# Editing a helical minibinder against a YopX family protein

The starting design is an 88-residue helical minibinder, and the model cannot place it on its target with any confidence. That target is a YopX family protein from Lactiplantibacillus plantarum.

Target sequence: MAKMIKFRAWYMPFGKYGAMQEMVYSRASHILALAETEPEKYIPEQFTGLTDVNGKEIYIGDIVKVWSDVSELTMEPTVNEIVSEDLFGKPGVFLKPAGPHLFEPCLYDSRSNQFEVIGNVHENAELLEEDK

Starting binder: SVLRLVKLIIRLVKKYRKIAGPEDKKTLDKMLKHGEAIIKSKDKLKSLKDFASKFVRFGRKFYDSASYEDKKLMLHAYWILKRQYGMN

The predicted pose of the binder on its target:
Amino acid sequence: MAKMIKFRAWYMPFGKYGAMQEMVYSRASHILALAETEPEKYIPEQFTGLTDVNGKEIYIGDIVKVWSDVSELTMEPTVNEIVSEDLFGKPGVFLKPAGPHLFEPCLYDSRSNQFEVIGNVHENAELLEEDK
Amino acid sequence: SVLRLVKLIIRLVKKYRKIAGPEDKKTLDKMLKHGEAIIKSKDKLKSLKDFASKFVRFGRKFYDSASYEDKKLMLHAYWILKRQYGMN
Repeated sequence: MAKMIKFRAWYMPFGKYGAMQEMVYSRASHILALAETEPEKYIPEQFTGLTDVNGKEIYIGDIVKVWSDVSELTMEPTVNEIVSEDLFGKPGVFLKPAGPHLFEPCLYDSRSNQFEVIGNVHENAELLEEDK
Repeated sequence: SVLRLVKLIIRLVKKYRKIAGPEDKKTLDKMLKHGEAIIKSKDKLKSLKDFASKFVRFGRKFYDSASYEDKKLMLHAYWILKRQYGMN
């Protein structure tokens, strides 16, 4: 078992527009083998190493509400996609806000940021299209 | 604006210079001198690419240990340099 390396895959047995699409959770080697063998049917998504306020593991491709609870003023939660992008020339994990806002780092110190998984880009893309 | 971006980077560099080792302090002092020169320049874009290269090296050394708020500022500056000013 690979240390701290975990994946899931979005499975599309009948293609992008087909029926019976579902999320598959398994060992990293199994997910990666499926994605290598049938790349048109499996989209691999890596675990970020973070969990949300409910203990749910956060993966690349998840859609999360993000807020801070260390301020005396409650901030309105923002809706963000979890993405992997360039960080000073190496891969990093980021929050991609809905709309034309800049990416933010996906912090490992959760006291300043709280997360709640509310969906993923495959099942809930409409959450990223809100016109706020 | 280039001016606000360079001032932000200088502020970050000064903060992390305080905890940097002697060799890094020398490198960061050169970066600060470069940033001040850009602020005073009439053509601020002329040497911005070289300054951005110094910022990439700064980020690679200090981003992981930076506070959450400083990480956000470092990321913001990096993406502006990369996307708006053609940093490689």

Every structure and binding change here is a computational prediction, not an observation. Each mutant is built on the baseline, meaning the best design so far, and compared with it. All edits are in the binder.

## Side chains along helices 3 and 4

The first mutant combines Y to M at position 63 in helix 3 with Y to F at position 68 and K to F at position 72 in helix 4. The takeaway: predicted binding deteriorates. All three edits trade polar groups for hydrophobic ones, but neither design docks reliably, so contacts cannot explain the loss.

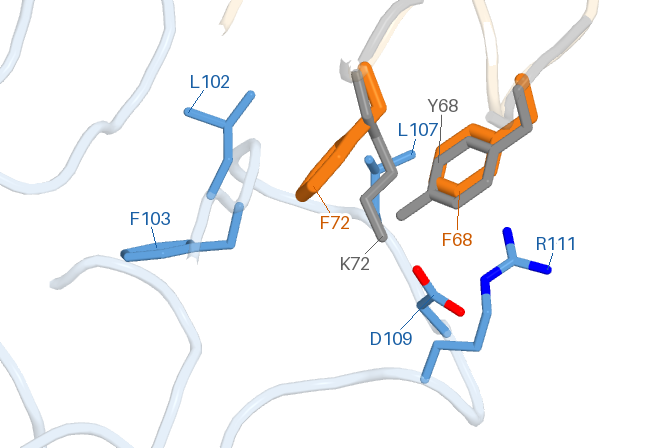
Y to F at position 68 and K to F at position 72 near target F103 and D109, with the old binder overlaid on the new pose, old side chains gray, new ones orange and target residues blue. Dashes in these pictures mark polar contacts in a single prediction; a bond that most other predictions lack is treated as absent in the text.

In the computational screen, G to V at position 59 with Y to F at position 78 is predicted to weaken binding. Helix 3 gains a branched side chain and helix 4 loses a hydroxyl. Placement remains uncertain, and neither edit can be singled out.

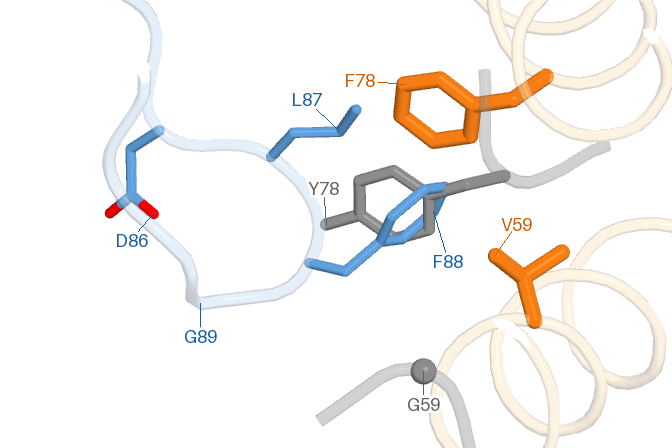
G to V at position 59 and Y to F at position 78, with target D86, L87 and F88.

Y to M at position 78 alone, versus the baseline: weaker in the prediction. A flexible side chain replaces the ring, but there is still no trustworthy interface to interpret. The starting design remains the baseline.

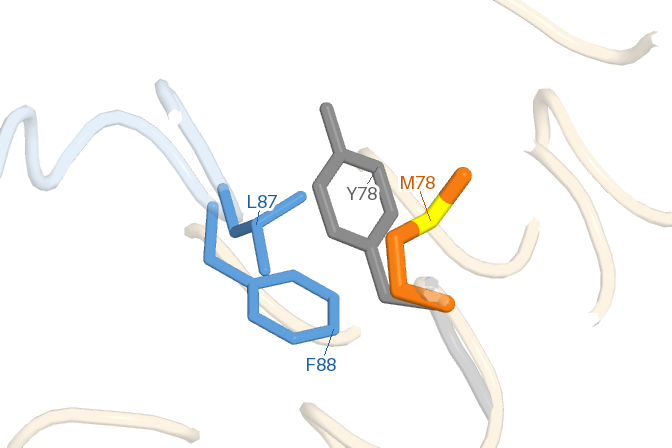
Y to M at position 78 near target L87 and F88, with the old binder overlaid on the new pose.

Here's the takeaway for R to K at position 60, Y to M at position 78 and R to Q at position 83 together: predicted binding improves. A credible pose appears, with binder K60 against target F88, M78 against target L87 and F88, and Q83 against target A98. Since M78 did not help alone, the gain seems to need at least one of its companions. All three edits enter the baseline.

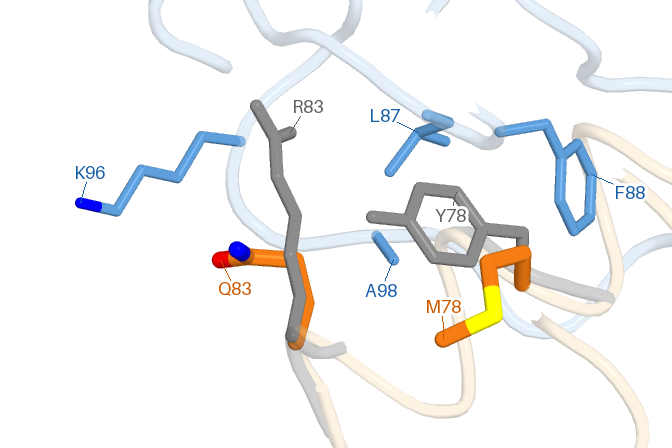
Y to M at position 78 and R to Q at position 83 beside target L87, F88, K96 and A98, with the old binder overlaid on the new pose.

## The target's hydrophobic patch and its borders

V to M at position 56 is predicted to strengthen binding. In helix 3, the short valine only grazes target F88, whereas methionine lies against the ring. Binder Y63 also picks up F88, while binder K72 loses contact with target D109. The extra reach probably helps enclose the aromatic side chain, and M56 is carried forward.

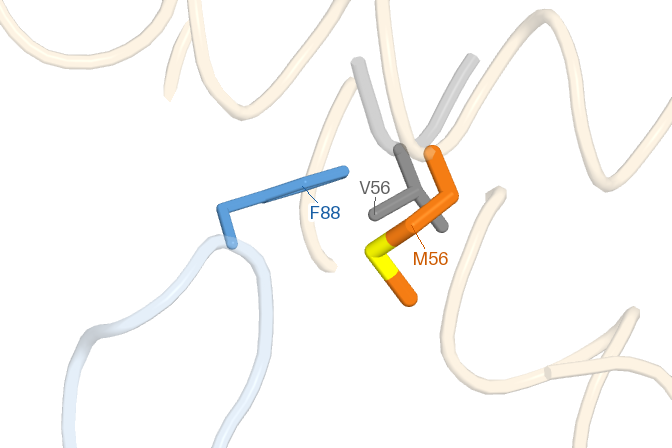
V to M at position 56, next to target F88.

Y to Q at position 16 plus W to L at position 79, versus the baseline: stronger, as modelled. Position 16, in helix 1, has no lasting target contact either way. In helix 4, W79 spreads across target V83, E85, L87, F94, L95, K96 and A98, and hydrogen bonds to the L95 backbone.

Leucine keeps just the hydrophobic L87, F94 and A98, while binder Q83 gains hydrogen bonds to the backbone of target L95 and A98. The smaller residue plausibly makes room for the glutamine, though neither edit is tested alone. Both join the baseline.

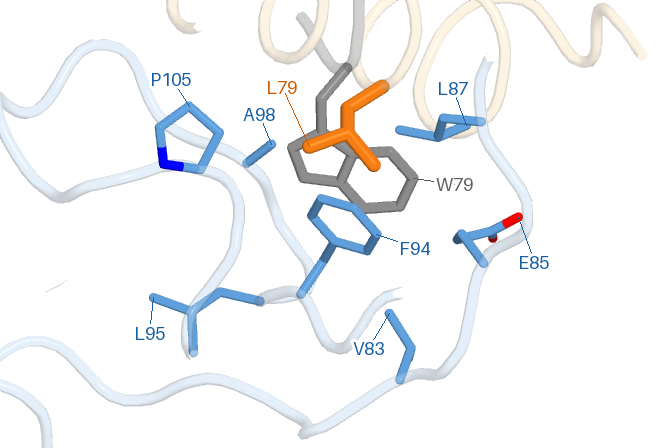
W to L at position 79, among target V83, E85, L87, F94, L95 and A98.

For M to H at position 56 with H to A at position 76, the takeaway is that predicted binding deteriorates. Histidine at 56 meets target F88, as methionine does. In helix 4, H76 brushes target A98, G99 and P105, while alanine contacts L102 instead. These contacts do not reveal which edit costs more.

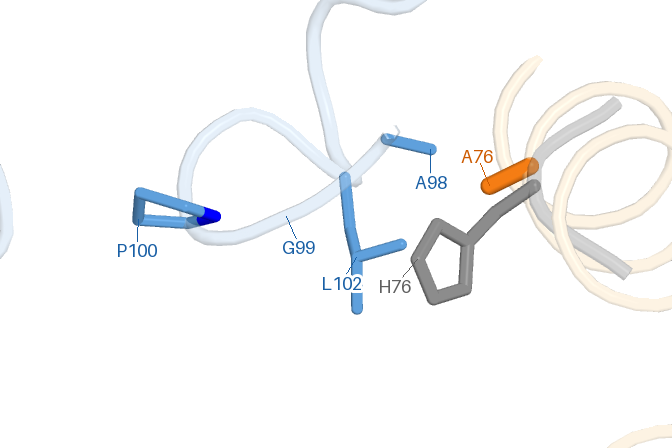
H to A at position 76, with target A98, G99, P100 and L102.

The screen predicts that F to L at position 55 with M to L at position 56 weakens binding sharply. L56 still rests on target F88, but L55 only skims the ring that F55 sits against. Binder L79 also loses target A98. Losing the aromatic contact from helix 3 is a likely cause, although the leucine at 56 may contribute.

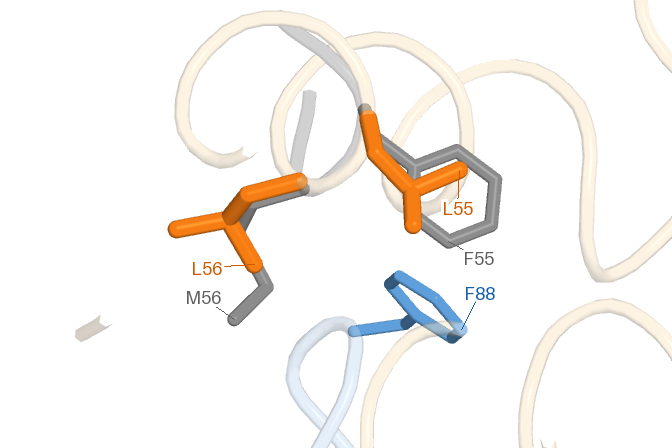
F to L at position 55 and M to L at position 56, beside target F88.

Y to T at position 63 plus L to R at position 79, versus the baseline: far weaker in the prediction. The binder no longer docks convincingly. Threonine probably lacks the reach of Y63, which contacts target F88 and K90. Arginine brings a charge to where L79 meets target L87, F94 and A98. Either could be damaging.

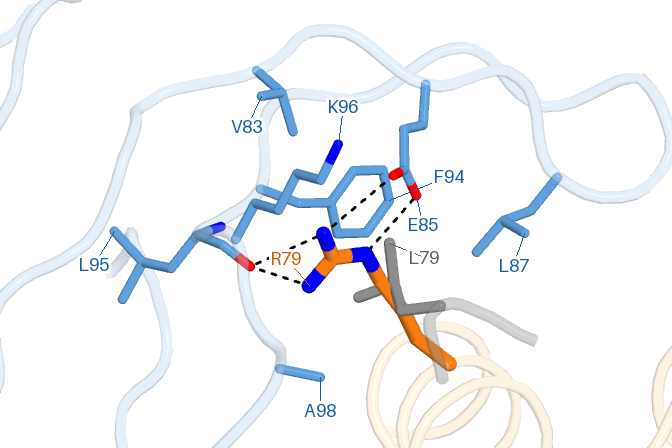
L to R at position 79, with target E85, L87, F94, K96 and A98.

## Helix 4 and the target's strands

The takeaway for M to Q at position 74 with K to E at position 82: predicted binding deteriorates severely. No dependable pose remains. In the baseline, M74 lies against target F88, and K82 forms a salt bridge with target E85 while leaning on L87. The mutant makes a hydrophobic contact polar and would set one negative charge beside another, both plausible penalties.

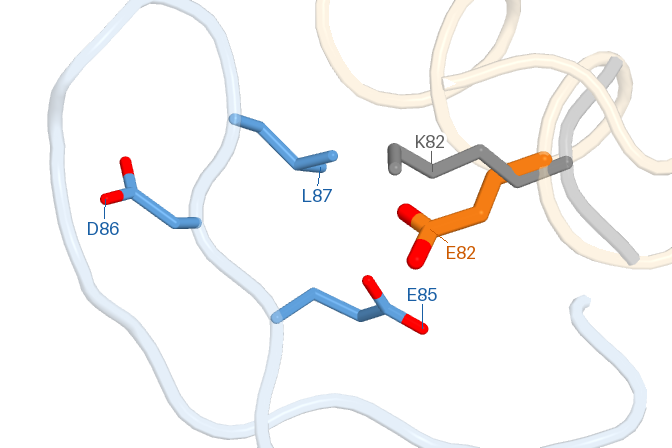
K to E at position 82 near target E85, D86 and L87, with the mutant overlaid on the earlier pose.

M to Y at position 78, which restores the original residue, is predicted to weaken binding greatly. Where methionine contacts target F88, tyrosine touches D86, L87 and F88 and hydrogen bonds to D86, including its backbone. But the pose shifts: binder M74 and L75 lose F88, and binder Y63 trades target K90 for L87.

The ring's new contacts apparently come at its neighbors' expense. Methionine's advantage depends on context, since the same residue does not help the starting design on its own.

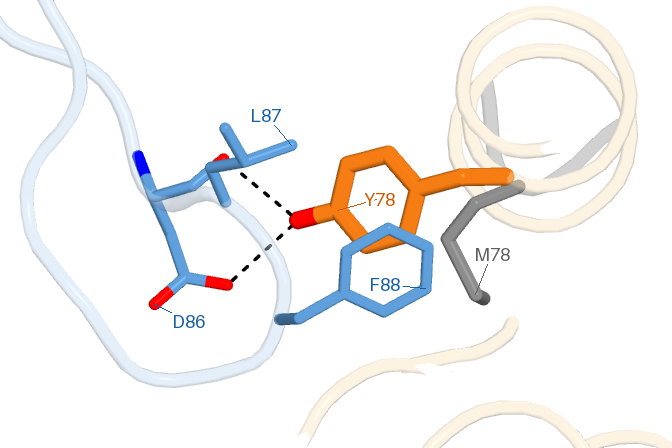
M to Y at position 78 beside target D86, L87 and F88, with the old binder overlaid on the new pose.

K to L at position 82 plus Q to R at position 83, versus the baseline: much weaker, as computed. The placement becomes unreliable. Leucine cannot form the salt bridge to target E85. Arginine may fit poorly where Q83 bonds to the backbone of target L95 and A98, and it would bring positive charge near target K96.

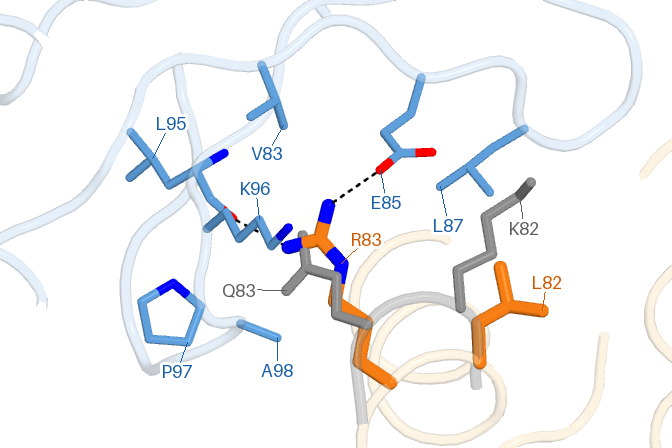
K to L at position 82 and Q to R at position 83, with target E85, L87, L95, K96 and A98.

## Across the face, from target F88 to P105

Take F to L at position 55, Y to F at position 63 and Y to D at position 68 together: predicted binding deteriorates badly. The model cannot settle on a pose. F55 loses the ring that meets target F88, and Y63 loses its hydroxyl at the F88 and K90 contact. Aspartate replaces a tyrosine that hydrogen bonds to target E104, so repulsion is possible. Blame cannot be divided among them.

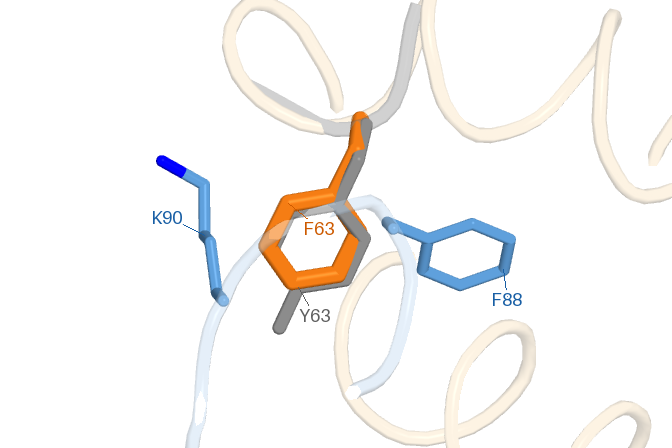
Y to F at position 63, beside target F88 and K90.

In the screen, Y to T at position 63, H to T at position 76 and Q to L at position 83 are jointly predicted to weaken binding sharply. Docking is again uncertain. Position 63 loses the ring that reaches target F88 and K90, and position 76 gives up its lightly contacting histidine. Leucine's side chain also cannot replace the hydrogen bonds from Q83 to the target backbone.

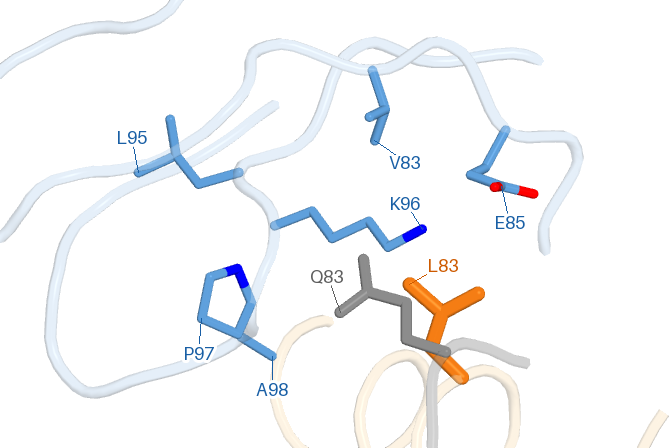
Q to L at position 83, with target L95, K96, P97 and A98.

K to E at position 60, L to F at position 75 and H to N at position 76, versus the baseline: weaker in the prediction. E60 keeps target F88, and F75 keeps the leucine's partners, target L87, F88, F94 and P105. N76 settles against P105. However, binder K82 loses its salt bridge to target E85. The larger ring might nudge helix 4, but the edits are not separated.

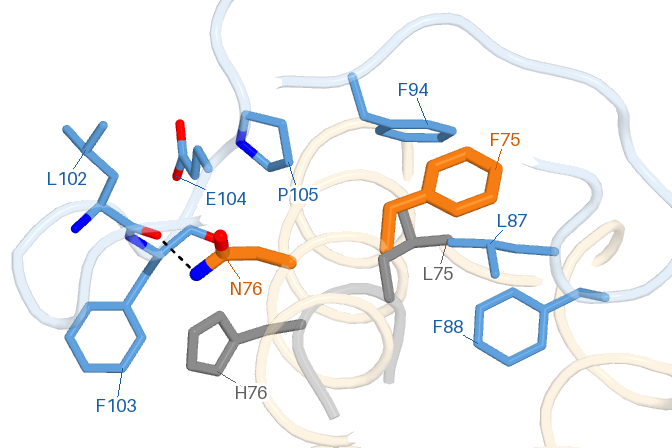
L to F at position 75 and H to N at position 76, with target L87, F88, F94 and P105.

Here's the takeaway for M to H at position 56 alone: predicted binding holds about steady. Both side chains rest against target F88, so the position evidently accepts either a flexible chain or a small ring. This also points to alanine at 76 as the liability in the earlier pairing. The baseline keeps M56.

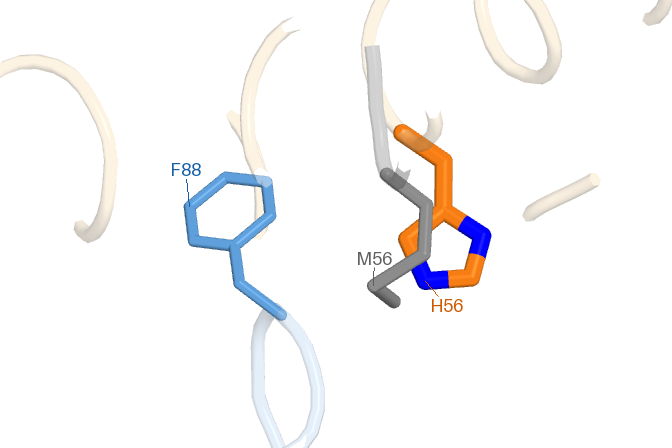
M to H at position 56, next to target F88.

M to H at position 56 with K to N at position 72 is predicted to strengthen binding. H56 holds the F88 contact. K72 forms a salt bridge with target E104 and touches P105, whereas asparagine nestles against both without the bridge. Binder Y68 also gains close contact with E104.

Because H56 alone is about neutral, N72 probably supplies the gain, perhaps by letting this part of helix 4 fit the target loop more snugly. Both edits enter the baseline.

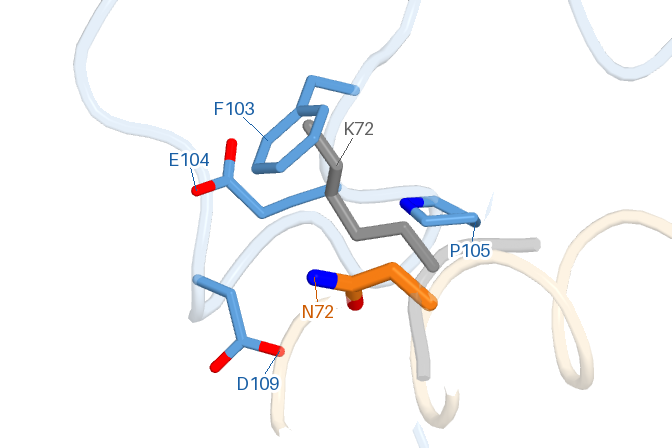
K to N at position 72, with target F103, E104, P105 and D109.

G to S at position 21 plus H to A at position 76, versus the baseline: weaker, as modelled. Position 21 sits in a loop with no persistent target contact. H76 grazes target G99, P100 and P105, and alanine grazes A98 and P105. Binder L75, L79 and I80 gain contacts with target F94, P105 and A98 respectively, while binder Q83 loses target P97. These changes do not clearly explain the drop, although it agrees with the earlier alanine result.

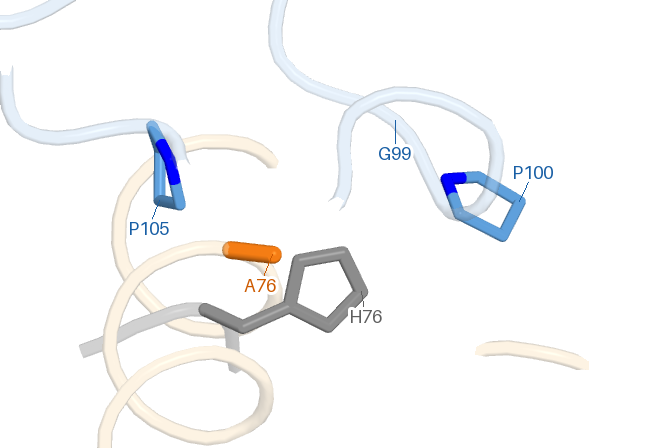
H to A at position 76, near target G99, P100 and P105.

## What the predictions favor on this target

The best design is the baseline that gained H56 and N72. It also carries Q16, K60, M78, L79 and Q83, docks confidently, and is predicted to bind far better than the start.

Final binder: SVLRLVKLIIRLVKKQRKIAGPEDKKTLDKMLKHGEAIIKSKDKLKSLKDFASKFHRFGKKFYDSASYEDKNLMLHAMLILKQQYGMN

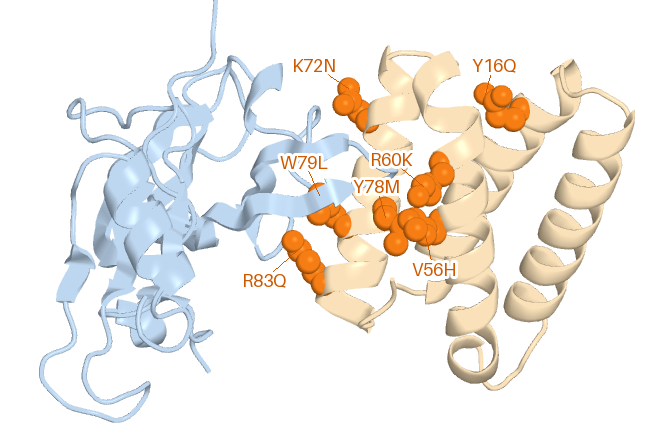
The final complex, with the target pale blue, the binder pale orange and side chains that differ from the start as orange spheres.

The predictions favor enclosing target F88 between helix 3 (F55, H56, K60, Y63) and helix 4 (M74, L75, M78). Keep aromatic residues at 55 and 63, methionine or histidine at 56, and medium-sized hydrophobic side chains at 74, 75, 78 and 79. Binder L79 covers target L87, F94 and A98.

Around that core, the favored design matches the target's polar groups. Binder K82 pairs with target E85, binder D64 pairs with target K90, and binder Q83 hydrogen bonds to the backbone of target L95 and A98. At the target's E104 and P105 loop, the predictions favor tyrosine at 68, a compact polar residue at 72 and keeping histidine at 76.

Avoid tyrosine at 78 in this interface and alanine at 76. Combined edits also argue, less directly, against leucine at 55, tryptophan or arginine at 79, an acid at 68, and giving up K82 or Q83. Above all, the predictions favor side chains that fit with their neighbors over those that simply touch more of the target.